Side-chain changes in a nanobody against a group II intron maturase domain

The starting design is a 126-residue nanobody set against a group II intron maturase-specific domain from Williamwhitmania taraxaci. Nothing here was tested experimentally: all structures and effects on binding are model predictions.

Target: MFAYTHYEHKVITNTNTNDMVAAIKAKLWQWQLKRKKKQADSLQQSTNLQHYVLMHKGTLRVMSARRIRNMRKKGILDKSFGWLRLNEIALYKTK

Starting design: QVQLQESGGGLVQAGGSLRLSCAASGNISNLLRLGWYRQAPGKERELVASINAVGNTNYADSVKGRFTISRDNAKNTVYLQMNSLKPEDTAVYYCAARRPPDILSGGVSLGDYDYWGQGTQVTVSS

Structure prediction before any mutation:
Amino acid sequence: MFAYTHYEHKVITNTNTNDMVAAIKAKLWQWQLKRKKKQADSLQQSTNLQHYVLMHKGTLRVMSARRIRNMRKKGILDKSFGWLRLNEIALYKTK
Amino acid sequence: QVQLQESGGGLVQAGGSLRLSCAASGNISNLLRLGWYRQAPGKERELVASINAVGNTNYADSVKGRFTISRDNAKNTVYLQMNSLKPEDTAVYYCAARRPPDILSGGVSLGDYDYWGQGTQVTVSS
């Protein structure tokens, strides 16, 4: 009887811990995305350049349209890269 | 890890409506594209509708004008409003999601999805 109750407690506790970690990570990501969108808007307003929020080198980053164009000119981006692909991979773009 | 759970399926008469919901858990805000696929018995799974992170939508020709996909990022949920249902819409409907690729990564297929739900049955009686 006691061993059965102890086992159930451990299983329930471990499952709840993993779910809590996943929920915390999701909320942290949502907060980071909100901050990056605000950064992008502020940068567009001060520079009058369109900005994108996207993944770069494994991190969420704000990039101007000019920086992305320069990366393409330097051969840093895949040769198939174009406007349609940018719109499909961006998580946000300024107006 | 993202888990997707569909709901809202069921039995409906032809001409009726259903609204499917797909609730996502885990790191859902890291998702670039969300979509609905369906698979009828004896047929291949086909795209129904998709929506990307900036709000652009894509629909199969067979459902245009009848189905509407929408996305509520605050609730981590994607919806499929299905109107004017026909018996040929009978299928298991699956929610799917794709993570955003790195800008340095080559080639991005619009049909590649990282996560799939278990499916919800929609049956339209004549």
């Amino acid at each position: 009887m006691f061993a059965y109750t102890h086992y159930e407690h451990k299983v329930i506790t471990n499952t709840n811990t993993n779910d809590m970690v996943a929920a915390i990570k999701a909320k942290l990501w949502q907060w980071q995305l909100k901050r990056k969108k605000k950064q992008a808007d502020s940068l567009q307003q001060s520079t009058n350049l369109q900005h994108y929020v996207l993944m770069h080198k494994g991190t969420l980053r704000v990039m101007s349209a000019r920086r992305i164009r320069n990366m393409r000119k330097k051969g840093i981006l895949d040769k198939s890269f174009g406007w349609l692909r940018l719109n499909e991979i961006a998580l946000y773009k300024t107006k | 890890q993202v888990q997707l759970q569909e709901s809202g399926g069921g039995l409906v008469q032809a001409g009726g409506s259903l609204r499917l919901s797909c609730a996502a858990s885990g790191n859902i805000s890291n998702l670039l594209r969300l979509g609905w696929y369906r698979q009828a018995p004896g047929k291949e799974r086909e795209l129904v509708a998709s929506i990307n992170a900036v709000g652009n939508t894509n629909y199969a020709d067979s459902v245009k004008g009848r189905f509407t996909i929408s996305r509520d990022n605050a609730k981590n949920t994607v919806y499929l409003q299905m109107n004017s249902l026909k018996p040929e819409d009978t299928a298991v409907y699956y929610c799917a999601a794709r993570r955003p690729p790195d800008i340095l990564s080559g080639g991005v297929s619009l049909g590649d999805y990282d996560y799939w739900g278990q499916g919800t049955q929609v049956t339209v009686s004549s």

Numbering runs sequentially along each chain rather than following an antibody scheme. In the binder's CDR3, I103 lies among target L54, H56, I68, L77, F81 and I89 and pairs its backbone with that of target M55. Binder D102 hydrogen-bonds to the backbone of target K57 and G58, while later CDR3 residues meet target R85. Target E88 forms a salt bridge with R33 of CDR1 and a hydrogen bond with N52 of CDR2. Each variant is made from, and compared with, the best design so far, called the working design.

Variant 1. G26Y+D102Y+L110M is strongly disfavored by the calculation. No reliable pose emerges, so only the old contacts offer clues. Binder G26 grazes target A22 and A26, L110 rests against target E88, and D102 bonds to the target's K57–G58 loop. A small carboxylate suits backbone amides in a way that tyrosine cannot copy, but any of the changes could be responsible.

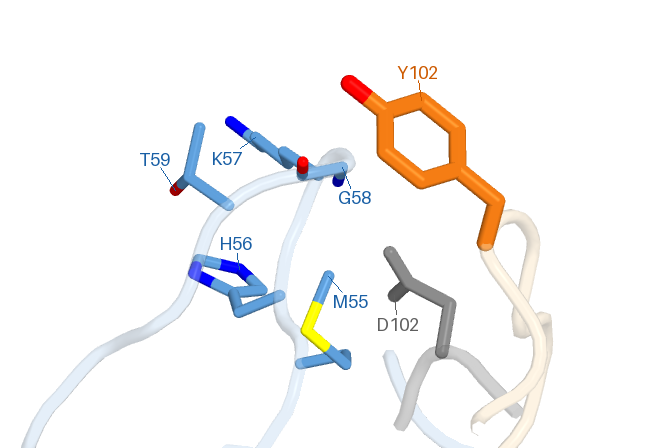
D102Y laid onto the earlier pose beside target H56, K57 and G58, with the old side chain gray, the new one orange and target residues blue. Dashes in these pictures mark polar contacts in a single prediction; the text counts only contacts that most of the models share.

Variant 2. L31R+I103V+G106L is expected to be a much weaker binder. Its placement is also uncertain. Valine shortens the side chain that fills the target's hydrophobic pocket, leucine restricts the backbone where binder G106 bonds to target R85, and arginine brings charge near target L91. Each is a plausible cost.

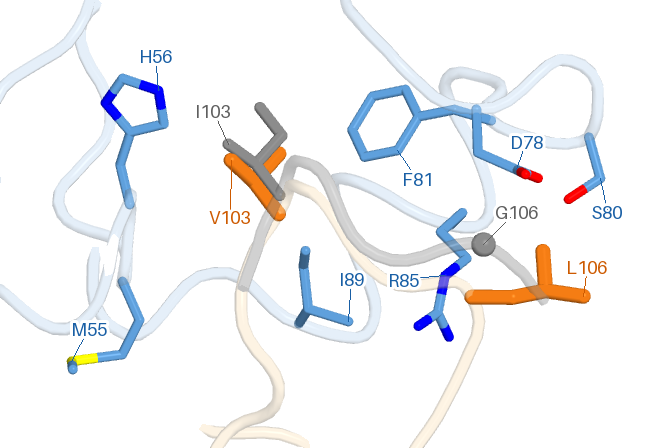
I103V and G106L with target M55, H56, F81, R85 and I89.

Variant 3. With G26V+D102L, predicted binding is greatly reduced. The model again cannot place the binder with confidence. Leucine is close to aspartate in size but cannot accept hydrogen bonds from the target's K57–G58 loop. This suggests a need for D102, although binder G26 is replaced here too, as in variant 1.

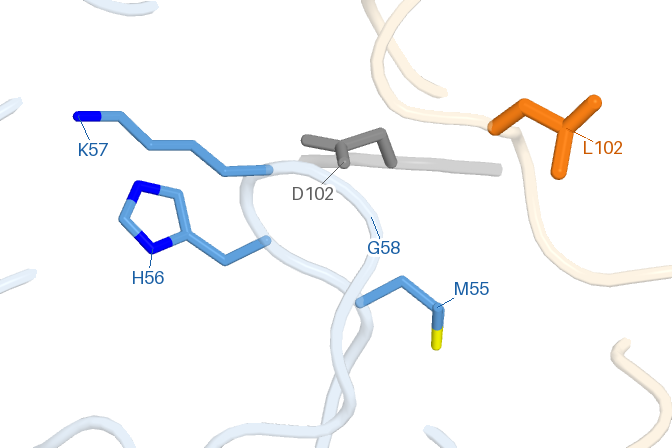
D102L laid onto the earlier pose beside target M55, H56, K57 and G58.

Variant 4. L104F underperforms in silico. Binder L104, in CDR3, lies against target H56 and K57, and phenylalanine alone is enough to leave the pose in doubt. The broad, rigid ring may fit this surface less well than leucine. The starting design remains the working design.

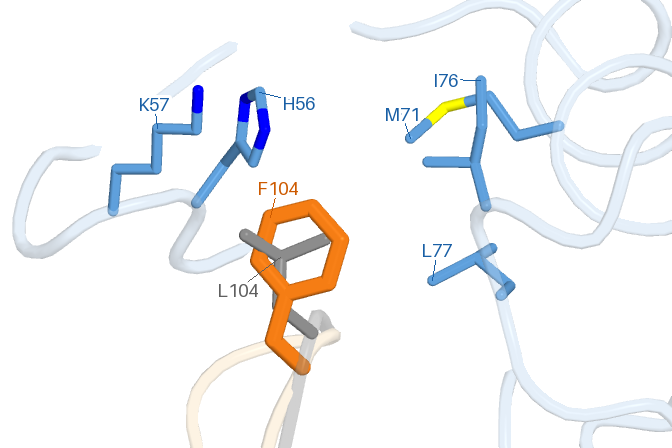
L104F with target H56, K57, M71, I76 and L77.

Variant 5. With V54L, the modelled interaction gets stronger. In CDR2, valine only brushes target N87, A90, Y92 and K93, whereas leucine settles against them. Its extra carbon probably closes a gap and buries more nonpolar surface. V54L enters the working design.

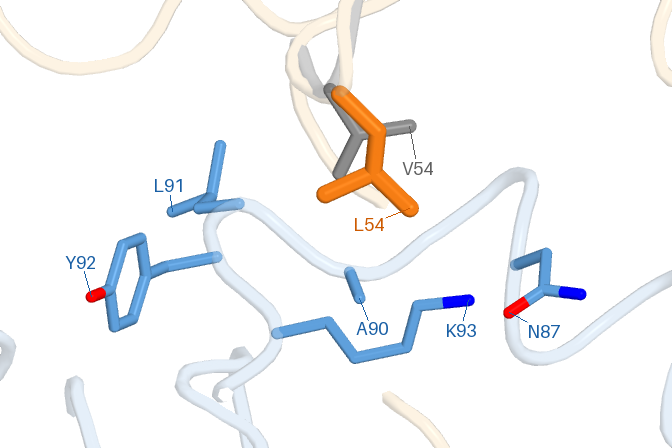
V54L with target N87, A90, Y92 and K93.

Variant 6. S29L+L54N is disfavored by the calculation. In CDR1, leucine extends the contact of position 29 from target W29 to K25 and A26. In CDR2, asparagine gives up the patch that leucine covered and merely skims target L91, and binder N52 loses its hydrogen bond to target E88. The CDR2 losses seem to outweigh the added CDR1 contact.

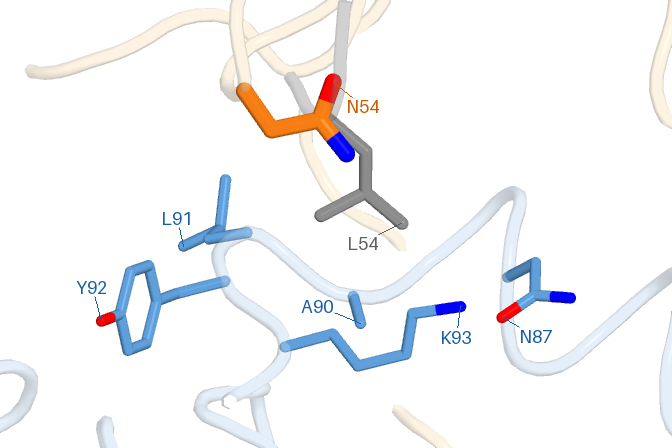
L54N with target N87, A90, L91, Y92 and K93.

Variant 7. P101V+S105D outperforms the working design in silico. Valine keeps proline's contact with target I89. Binder S105 has no persistent contact in the working design, whereas D105 bonds through its backbone to target R85. Binder L110 gains contact with target R85 and I89, although P100 leaves target M55. Removing proline's constraint may let CDR3 settle, and aspartate may complement the nearby arginine. Their contributions cannot be separated, and both are carried forward.

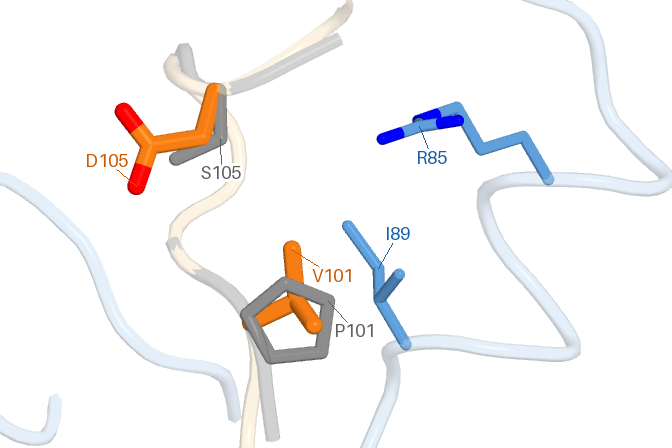
P101V and S105D with target R85 and I89.

Variant 8. N30Y+I103Y+L104E is expected to be a weaker binder. Binder Y30 gains firm contact with target W29, L33 and L91, and both Y103 and E104 hydrogen-bond to target H56. However, Y103 reaches target M63 while losing I68 and I89, and E104 loses target K57. Bonds from binder D102 to target G58 and from V108 to target R85 also disappear. New polar contacts apparently do not repay a disturbed CDR3 fit.

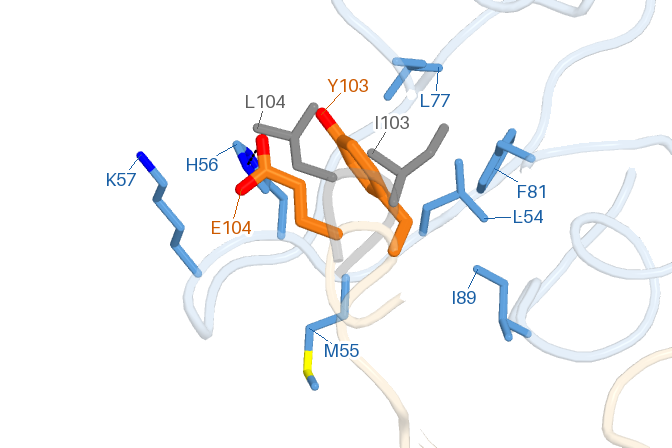
I103Y and L104E with target L54, H56, K57, L77, F81 and I89.

Variant 9. S29D leaves predicted binding essentially unchanged. Serine at this CDR1 position now has no steady partner, and aspartate only grazes target W29. A charge that stays largely in solvent probably gains and costs little. The change is not kept.

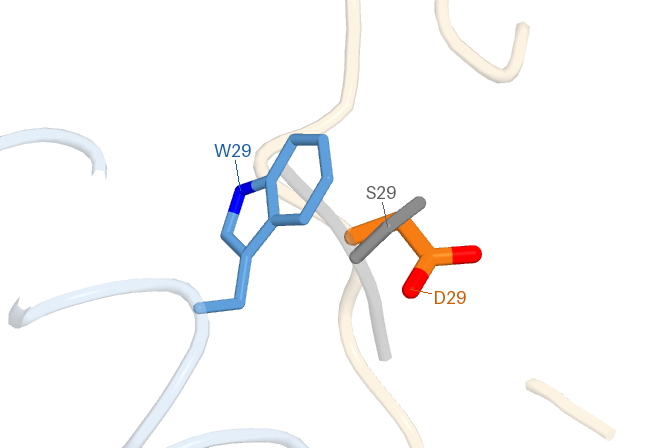
S29D with target W29.

Variant 10. I28V performs about as well as the working design in silico. Isoleucine has no lasting contact with the target, and valine just reaches target A26. Losing a methyl group at this edge of CDR1 appears unimportant, and I28 stays.

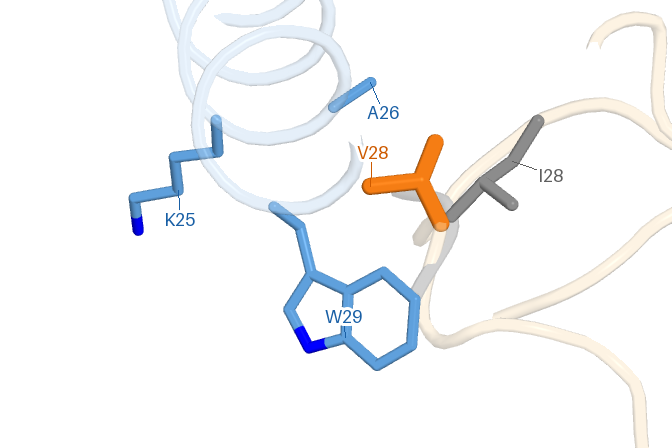
I28V with target K25, A26 and W29.

Variant 11. S29A+N30G+D112N is neither favored nor disfavored by the calculation. Binder A29 rests against target W29 and bonds to it through its own backbone, G30 is only marginally in contact, and position 112 stays off the target. Binder R98 gains a salt bridge to target E88, while L32 trades target E88 for L91. These rearrangements bring no net benefit and are set aside.

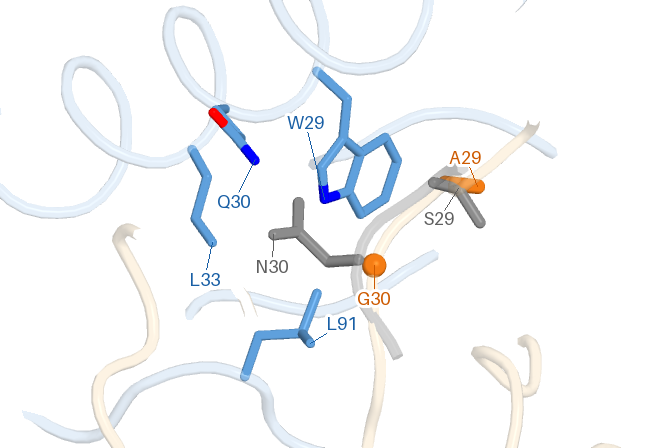
S29A and N30G with target W29, Q30, L33 and L91.

Variant 12. With I28L, the modelled interaction stays about the same. Neither isomer holds a contact with the target. Together with variant 10, this suggests that binder position 28 tolerates modest aliphatic exchanges. The working design is unaltered.

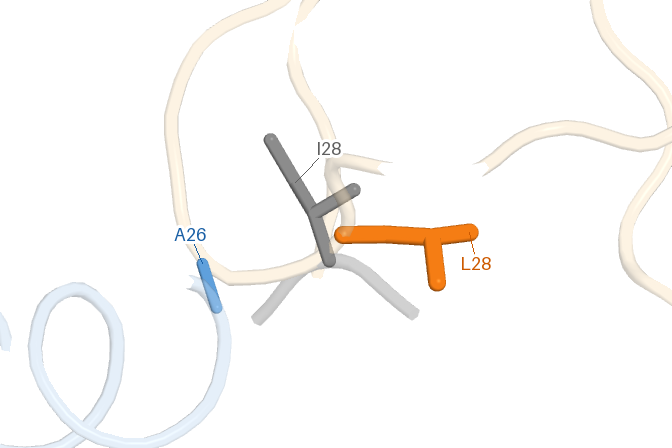
I28L with target A26.

Variant 13. With L32V+V101M, predicted binding is reduced. The shorter side chain at CDR1 position 32 leaves target E88 and I89 for L91. Methionine at 101 still meets target I89, but binder L110 loses target R85 and I89. Poorer coverage of this target helix may explain the result, with either change contributing.

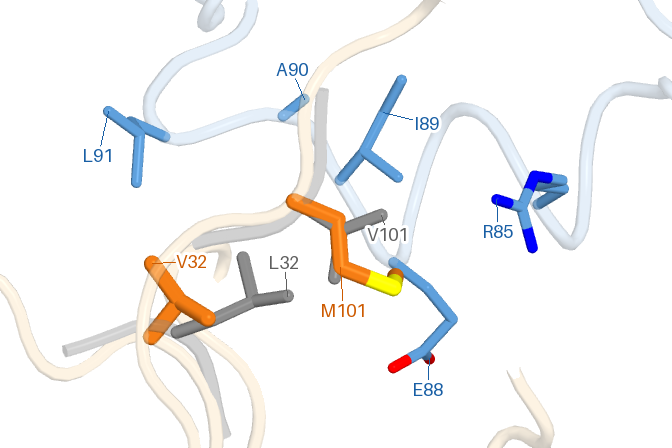
L32V and V101M with target R85, E88, I89 and L91.

Variant 14. I28W+L32R+L54Y underperforms by a wide margin in silico. Binder W28 finds no partner, and Y54 loses leucine's contact with target Y92. R32 forms a salt bridge and a backbone-directed hydrogen bond with target E88, but binder N52 loses its bond to that residue, and L110 loses target I89. Because binder R33 already pairs with E88 in the working design, another arginine may crowd the site, though its effect is not isolated.

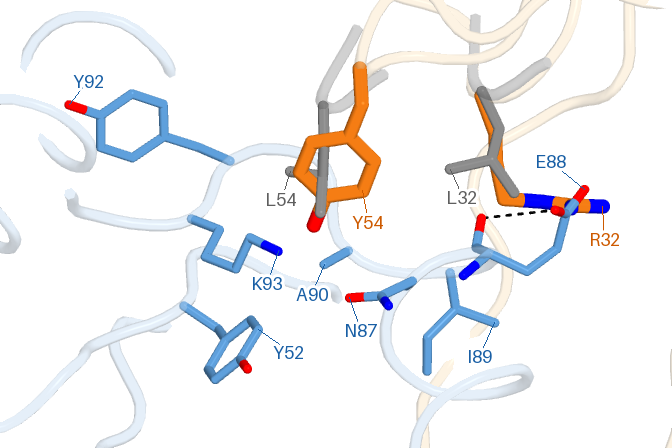
L32R and L54Y with target N87, E88, I89, A90, Y92 and K93.

Variant 15. With V101F, the modelled interaction gets weaker. Phenylalanine touches target I89 as valine does, but binder L110 loses its contact there. Methionine accompanied the same loss in variant 13, so a large side chain at 101 probably displaces its CDR3 neighbor.

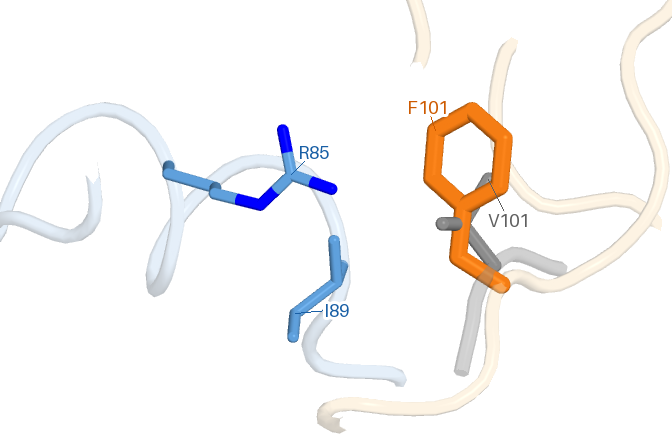
V101F with target R85 and I89.

Variant 16. N27Y+S29D+G111D is favored by the calculation. Binder N27 only skims target K25, whereas tyrosine lies along target A26, K27 and Q30. Binder D29 hydrogen-bonds to target Q30, N30 bonds to the backbone of target A26, and P100 gains target W29. Binder L32 loses target E88, and D111 makes no steady contact. S29D alone was neutral, so the ring may help seat CDR1 where aspartate becomes useful, but an indirect effect of D111 cannot be excluded. All three changes join the working design.

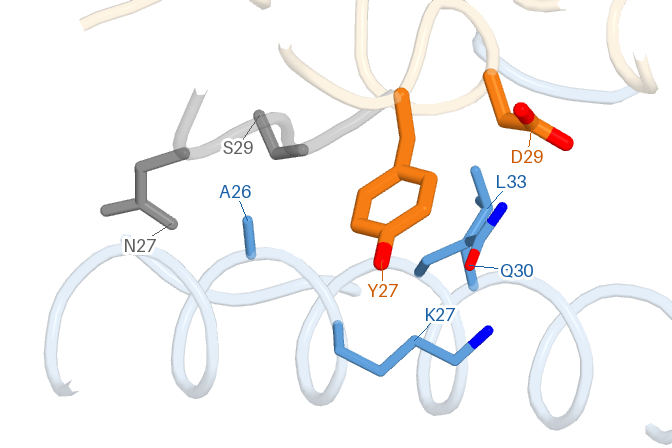
N27Y and S29D, with the old binder laid onto the new pose, beside target A26, K27, Q30 and L33.

Variant 17. V101F+V108D+L110R underperforms in silico. Phenylalanine presses more closely on target I89 than valine now does, but D108 loses the backbone hydrogen bond to target R85, and R110 abandons leucine's contacts with target R85, E88 and I89. Binder N52 also releases target E88. Charged residues seem poor replacements along this helix, although V101F was already unfavorable alone.

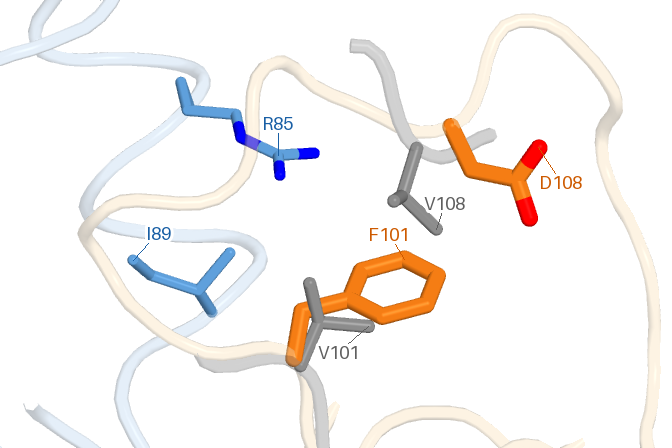
V101F and V108D with target R85 and I89.

Variant 18. With L32R+V101A, predicted binding is sharply reduced. Arginine replaces leucine's firm contact with target I89 by glancing ones and forms no salt bridge, while alanine only brushes target M55 and I89. Binder Y27 slips from target K27 and Q30 toward K25, and N30 loses its bond to target A26. CDR1 appears to be unseated, perhaps by arginine, though the smaller residue at 101 may contribute.

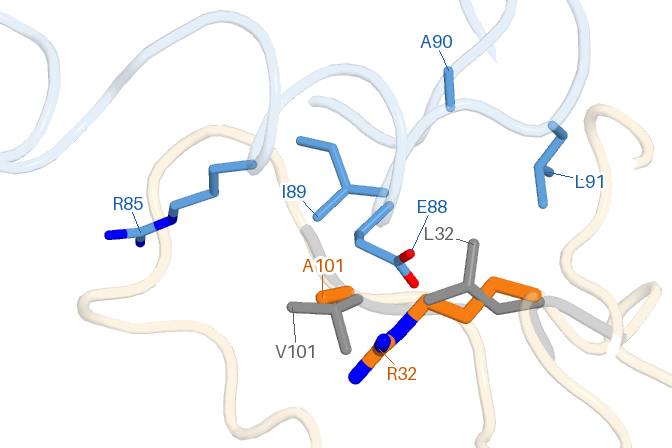
L32R and V101A with target R85, E88, I89 and L91.

The best design overall is variant 16, which carries N27Y+S29D+V54L+P101V+S105D+G111D. It is expected to be a much stronger binder than the starting design, and its interface is modelled with confidence.

Final design: QVQLQESGGGLVQAGGSLRLSCAASGYIDNLLRLGWYRQAPGKERELVASINALGNTNYADSVKGRFTISRDNAKNTVYLQMNSLKPEDTAVYYCAARRPVDILDGGVSLDDYDYWGQGTQVTVSS

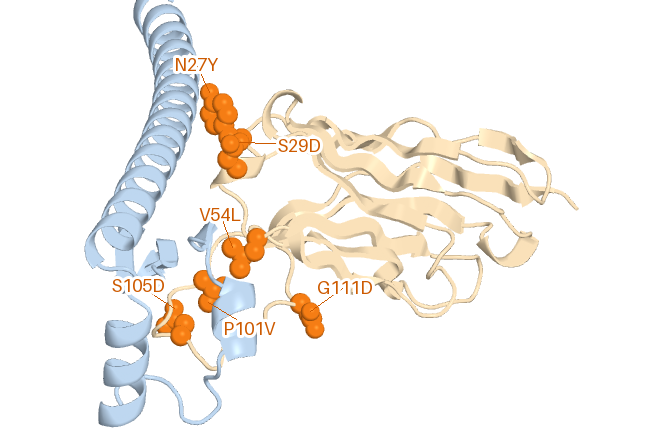
The final complex, with the target pale blue, the binder pale orange and side chains that differ from the start as orange spheres.

The predictions favor a binder that preserves the CDR3 core: isoleucine at 103 in the target's hydrophobic pocket, aspartate at 102 against the target's K57–G58 backbone, and leucine at 104 beside target H56. Along the target's R85–I89 helix, they favor backbone hydrogen bonds from binder D105, G106 and V108, a compact valine at 101, leucines at 32 and 110, and R33 and N52 as partners for target E88. At the margins, they favor leucine at binder position 54 against target N87, A90, Y92 and K93, and Y27 with D29 along the target's A26–Q30 helix.

The clearest changes to avoid are phenylalanines at binder positions 101 and 104, each disfavored alone. Replacing D102 or I103, putting arginine at 32, or adding charge at 108 and 110 also accompanies weaker predicted binding, though always alongside other changes. Throughout, a new hydrogen bond or salt bridge offers little predicted benefit when neighboring contacts are lost with it.